# Side-chain replacements in a minibinder against a COQ10 START domain protein

The target was a coenzyme Q-binding protein COQ10 START domain-containing protein from Bacteria candidate phyla.

Target sequence: MITVSAETFLSSSAEETWVALGRRSTYSLFPGVTPGAKATGPLQHALDLPIVERVEQTVTLSVSRAGRNGGRERRFALRGPLVSIAGRWRLEPNNDGVRLHVTLDYEIAPLLKEQAVNTLRSRSPLPIRTDAATILSRTVDEFFETRLVEHAAAYCDAVRVHLAGRRA

Starting binder: DVKKGKKKLLKYIDKEVGKADPYSKKFKKFFLELEFYNSKGEEVTEEELLEQEDALKEKMDYIMEFFDPDFEKKKKKKKK

Computed backbone of the complex, before any changes:
């Protein structure tokens, strides 16, 4: 499991932001996520991770109905066969708006990680010692994490831009 | 010294992408940390590594494109 986080500042109120994070359409702002054939059905998720072929999967979205911490925390999940995401939004209101924080827990299918390790070994510029499995596994995780940090930041920014656009 | 030879090869990556790039940092850590072997099954020497310098530099771009999904964009921005 790879955990990443990001934050941004919004000029929106905490209430406006919290309501927006409850809408299914907000989750199509996540990098590579698009609506499916039905408005309330599964979503499509395309993910470009380092080392492996582009992940294309159908995901099921769940969003918590009840607010936590007085409407200051909201949970969601995108569940798929290759990559599943459990997310936690947290809102910190202040005088000028709200600080939006997201934490994302990525569950990557063992088969996909195994494919990444094998590819990393075969694509190495020089032959690697056969007992390097621990280093290769950690290296895959570090490259995956680097990309996923970018996705978390992009998601926060997309939500910020979306909310700012609604005010224009 | 194998480590010295590796560092010389990695200067190419710094030139192409920049030292602060998170993907190049992780690749360099990986490249320095791994033990590489020759066709005899023995750890490569500094001489063997440097004899392959041009070939390894050619492969480095391919490798960086593989690790960083945006590497080609970053490389194009540095070149006019």

All structures and binding changes described here were predicted computationally, not measured in the lab.

## 1. E33->D and I63->A

In binder helix 2, E33 formed a salt bridge with target R138, while I63 in helix 3 rested on target P125. The interface after these replacements was predicted to be about as stable as before, so the starting design remained the parent. A63 still reached P125, but the shorter D33 lost the bridge, which suggested that it was dispensable.

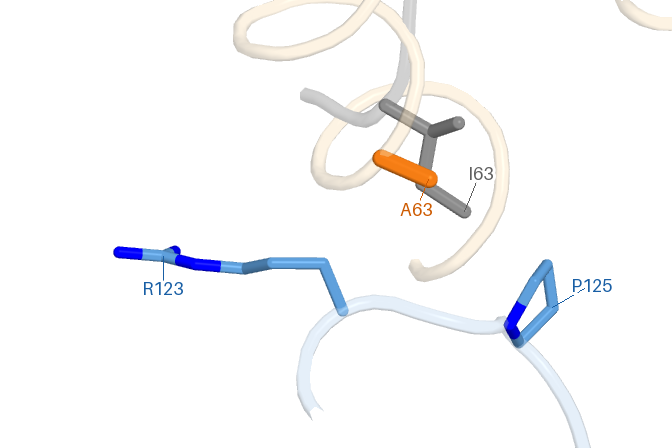
I63->A beside target R123 and P125, with the old side chain gray, the new one orange and target residues blue. These views use one predicted model apiece and draw its polar contacts as dashes; the description keeps to bonds found in a majority of the models.

## 2. K26->L and L56->F

K26 in helix 2 lay against target E142 and F143, and L56 in helix 3 touched target P125. In the model, this variant performed better than the parent and replaced it. L26 kept the lysine's partners and added target T146, whereas F56 found no lasting contact. Leucine plausibly suited the surface around F143 better, although the two replacements were not separated.

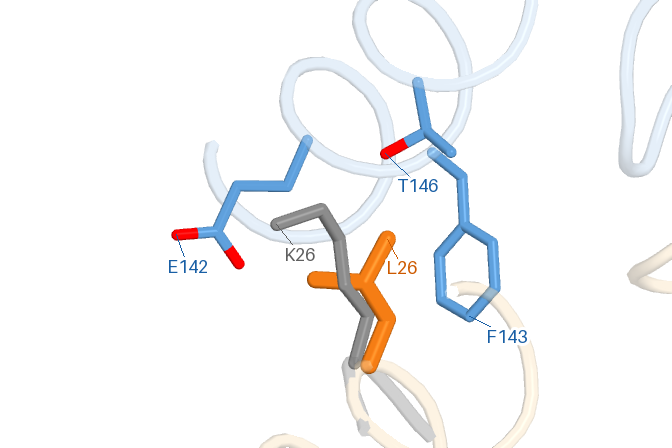
K26->L with target E142, F143 and T146.

## 3. K29->R and F66->H

K29 in helix 2 paired with target E142. F66 in helix 3 lay against target I51, T119 and R123 and made a backbone hydrogen bond to I51. With both swapped, the binder came out far weaker in prediction. R29 preserved the salt bridge, but H66 kept only the backbone bond, and binder P69 and D70 lost contacts nearby. Loosening of this end of the interface was the likelier cause.

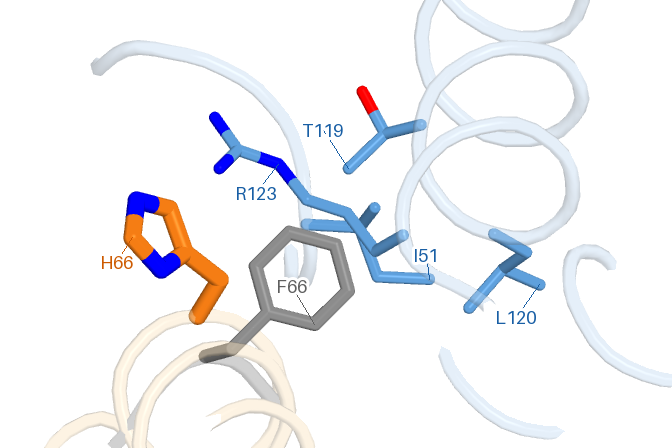
F66->H with target I51, T119, L120 and R123.

## 4. F27->Y and L34->E

F27 in helix 2 only grazed target F143, while L34, in the following loop, nestled against target I128 and I135. The modelled interface was much less stable. Y27 made fuller contact with F143, but E34 hardly reached either isoleucine. A carboxylate was probably a poor match for this hydrophobic patch.

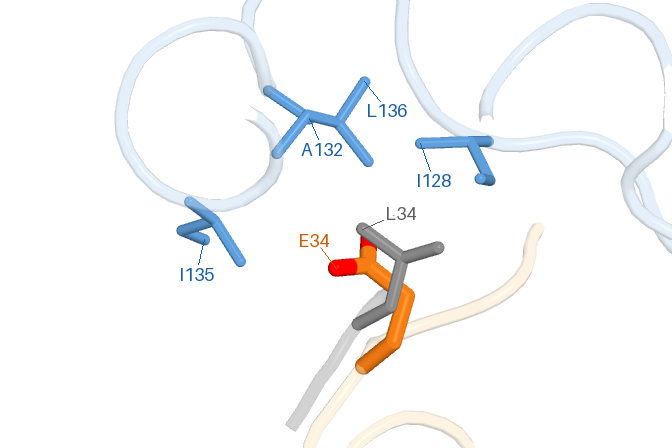
L34->E with target I128, A132, I135 and L136.

## 5. L26->R and F56->E

L26 covered target E142, F143 and T146, and F56 had no persistent partner. This variant was predicted to perform far worse than the parent. The model could not place the binder reliably, so no contacts were available to explain the drop or to say which new charge mattered.

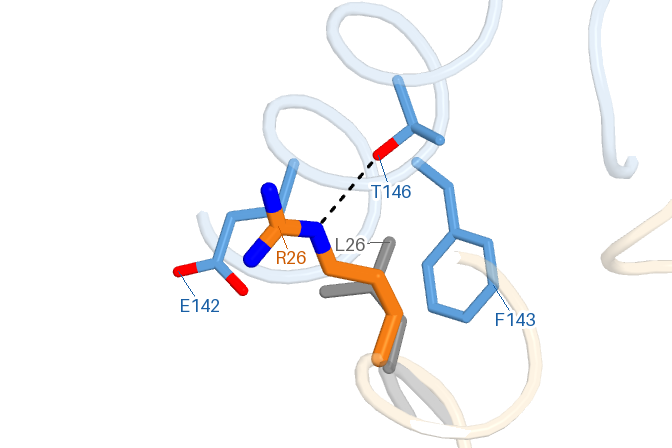
L26->R with target E142, F143 and T146.

## 6. L34->Y and F66->Y

L34 sat on target I128 and I135, and F66 on target I51, T119 and R123. Swapping in the tyrosines gave a much weaker predicted binder. Y34 added target A132 and a hydrogen bond to the target R129 backbone. Y66 hydrogen-bonded to R123 but stopped packing against I51 and T119. Binder Y37 also lost its backbone bond to target P127, suggesting that the new polar contacts came at the cost of the existing fit.

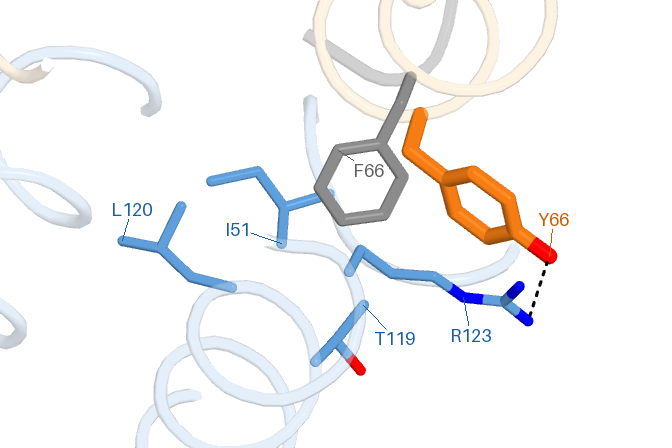
F66->Y with target I51, T119, L120 and R123.

## 7. F30->M and Q52->M

F30 in helix 2 touched target L120, L136 and T139, while Q52 in helix 3 met target L126. The computed interface was more stable, and this variant became the parent. M30 kept only T139, but M52 spanned target P125 and L126, and binder E35 and V44 gained packing on target R129 and L126, respectively. Better coverage of that target loop may have outweighed the ring's lost contacts.

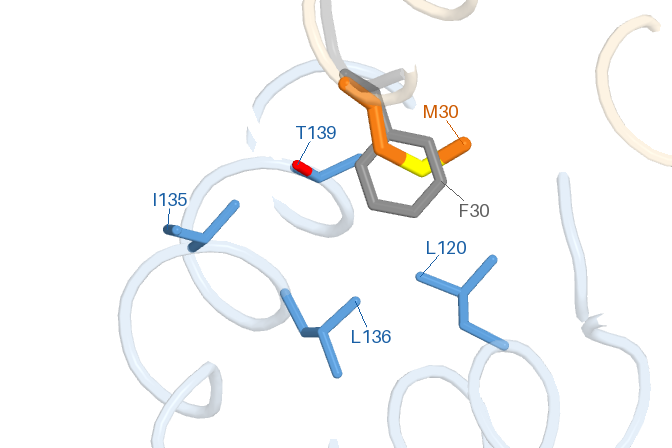
F30->M with target L120, I135, L136 and T139.

## 8. Y37->L and K59->S

Loop residue Y37 leaned on target R129 and made a backbone hydrogen bond to target P127. K59 in helix 3 had no regular partner. The variant outperformed the parent in prediction and was carried forward. L37 retained those interactions and also packed against P127, while S59 stayed clear of the target. Leucine may have fitted more snugly beside the proline.

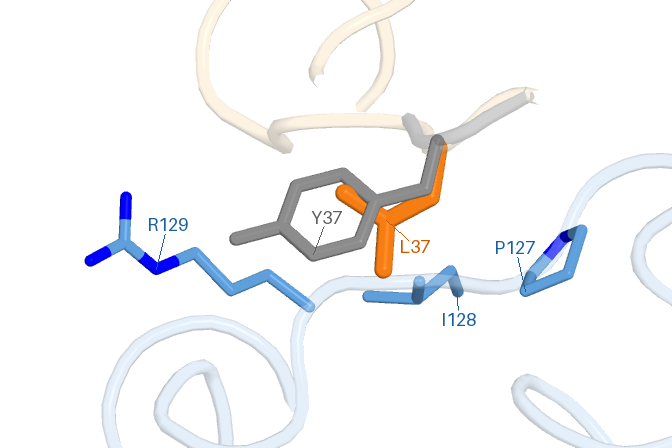
Y37->L with target P127, I128 and R129.

## 9. Y23->F and F27->W

Y23 in helix 2 lay along target F143, T146 and E150, hydrogen-bonding to E150, and F27 brushed F143. With these replacements, expected binding was far weaker. F23 added target P50 and R147 but lacked the hydroxyl for that bond, and W27 remained marginal. Either the missing hydroxyl or the tryptophan's bulk could have been responsible.

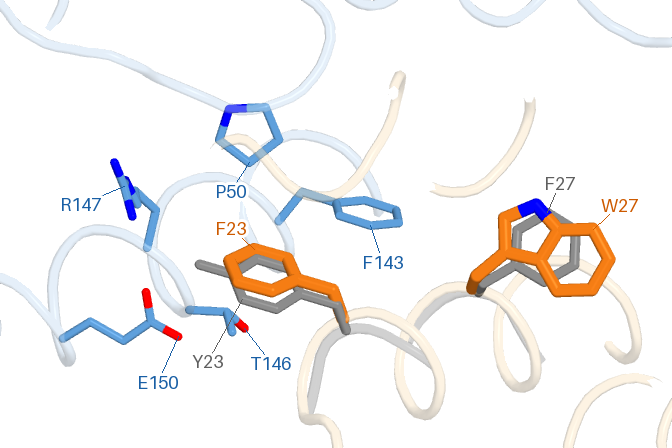
Y23->F and F27->W with target P50, F143, T146, R147 and E150.

## 10. L37->Y and D70->N

L37 contacted target P127 and R129. D70, just beyond helix 3, bridged to target R147 while sitting near the like charge of target E150. The predicted interface was less stable. Y37 gave up the packing on P127, and N70 lost the salt bridge. The result fitted a preference for leucine at 37, though the lost charge could also have contributed.

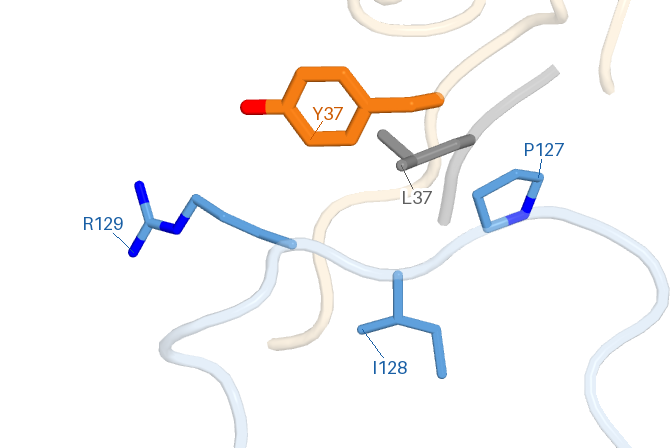
L37->Y with target P127, I128 and R129.

## 11. A55->P and I63->L

Neither A55 nor I63, both in helix 3, consistently touched the target in this parent. The variant performed worse in the model. P55 reached target P125 and L63 reached target L120, but binder F66 lost its backbone bond to target I51 and its contact with target T119. Proline may have distorted the helix, or leucine may have nudged its end aside.

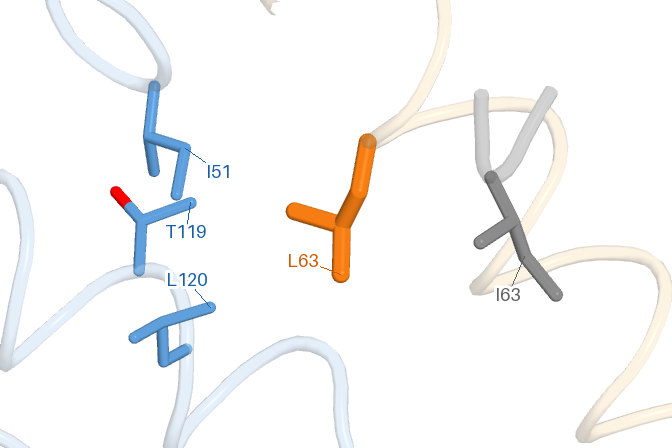
I63->L with target I51, T119 and L120.

## 12. I63->L and F66->K

I63 stood off the target, while F66 touched target I51, T119 and R123. Swapping both left a weaker predicted binder. L63 met target L120 and R123, and K66 held only I51, including the backbone bond. Leucine at 63 had again accompanied a decline, but the missing aromatic ring was another possible cause.

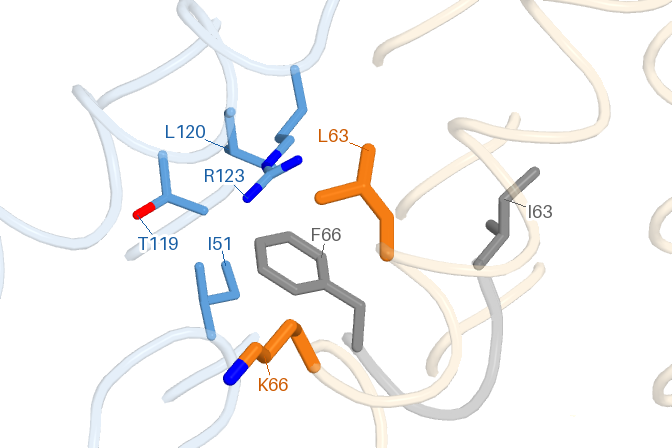
F66->K and I63->L with target I51, T119, L120 and R123.

## 13. L37->I and F67->I

L37 lay against target P127 and R129, and F67 in helix 3 against target I51, L120 and F143. The modelled interface became less stable. I37 kept the same partners. I67 lost L120 and gained a backbone hydrogen bond to target R147, while binder Y23 slipped off F143. Thinner hydrophobic packing might have contributed, as might a β-branched residue in the loop.

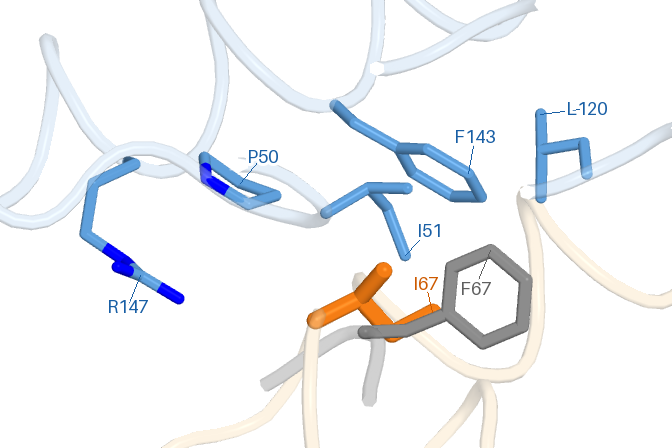
F67->I with target P50, I51, L120, F143 and R147.

## 14. F36->H and F67->W

Loop residue F36 covered target L126 and I128, and F67 sat among target I51, L120 and F143. The variant was predicted to fare far worse than the parent. H36 lost its hold on the target. W67 kept the phenylalanine's partners, but binder Y23 parted from target E150. Histidine was probably too polar for its patch, and tryptophan may have crowded its surroundings.

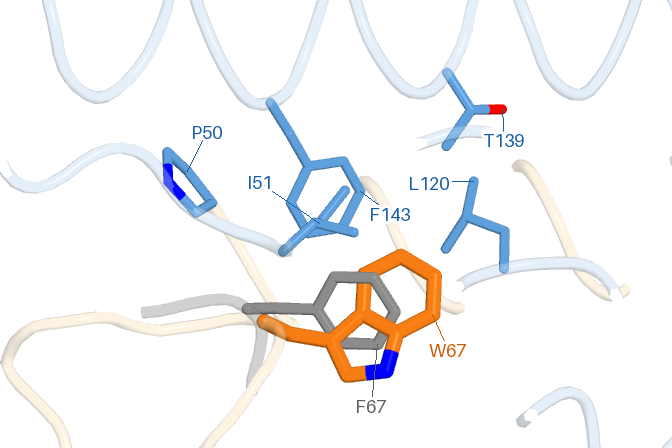
F67->W with target P50, I51, L120, T139 and F143.

## 15. F66->K and F67->I

Together these phenylalanines covered target I51, T119, L120, R123 and F143. With both replaced, the binder was predicted to bind about as well as the parent, which was retained. K66 held I51, while I67 touched I51, F143 and target P50 and bonded through its backbone to target R147. Neither ring was therefore indispensable. The declines in variants 12 and 13 may have come from I63->L and L37->I, unless the present replacements compensated for each other.

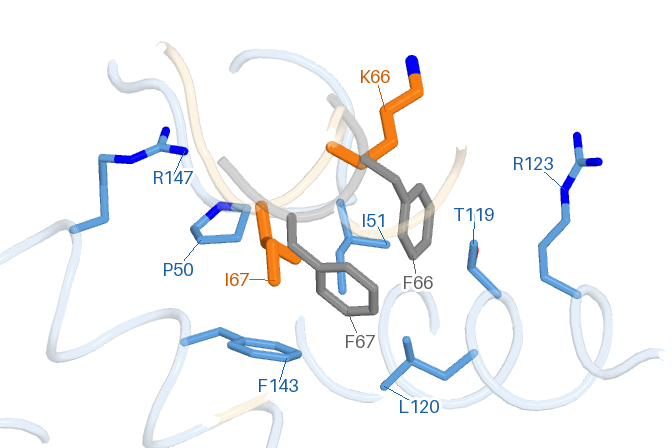
F67->I and F66->K with target P50, I51, T119, L120, R123, F143 and R147.

## 16. F27->Y and D70->W

F27 skimmed target F143, and D70 paired with target R147. The computed interface was about as stable as before, and the parent stayed. Y27 remained peripheral and W70 found no stable partner, while binder Y23 picked up hydrogen bonds to R147. Tolerance of both changes pointed to L34->E as the main liability in variant 4 and, less directly, to L37->Y in variant 10.

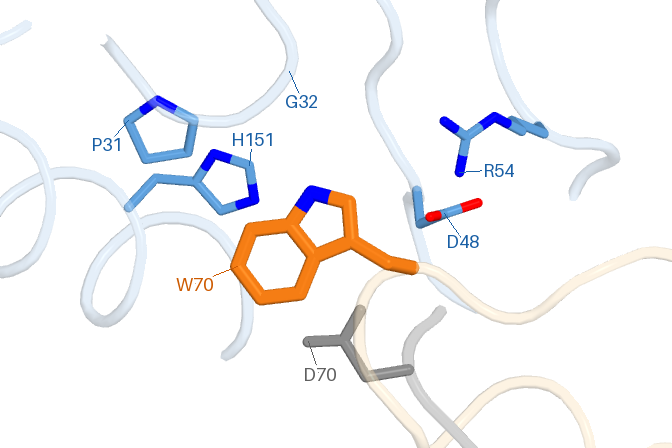
D70->W near target P31, G32, D48, R54 and H151, with the old binder laid onto the new pose.

## The final design

Variant 8 was the best overall, carrying K26->L, F30->M, Y37->L, Q52->M, L56->F and K59->S. Its interface was modelled with confidence, and its predicted binding was far better than that of the starting design.

Final binder: DVKKGKKKLLKYIDKEVGKADPYSKLFKKMFLELEFLNSKGEEVTEEELLEMEDAFKESMDYIMEFFDPDFEKKKKKKKK

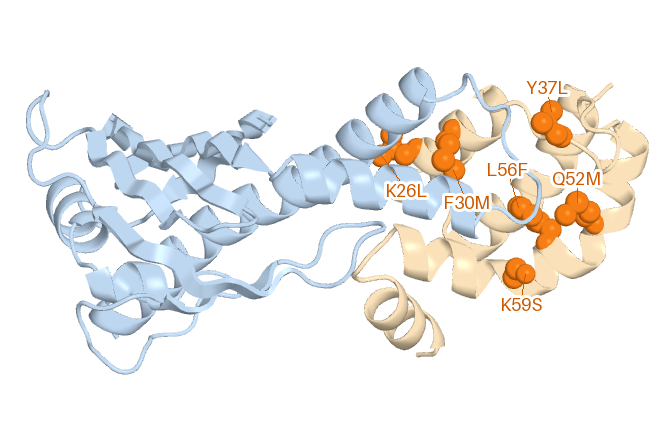
The final complex, with the target pale blue, the binder pale orange and side chains that differ from the start as orange spheres.

## What this target wants from a binder

The predictions favored nonpolar side chains along target P125 to I128 and neighboring I135: binder L34, F36, L37 and M52, with a backbone bond from 37 to target P127. Along the target helix, they favored binder L26 and Y23 over F143 and T146, with the tyrosine hydroxyl available to E150, and M30 against T139. Phenylalanines at binder 66 and 67 served well around target I51, although lysine and isoleucine together were tolerated. The salt bridges from binder 33 and 70 appeared optional.

Because replacements came in pairs, individual assignments remained inferences. The predictions argued against polar or charged residues at binder 34 and 36, and for caution with arginine at 26, loss of the hydroxyl at 23, proline at 55, leucine at 63, histidine or tyrosine at 66, and tryptophan at 67. Added contacts often failed to help when existing ones were displaced.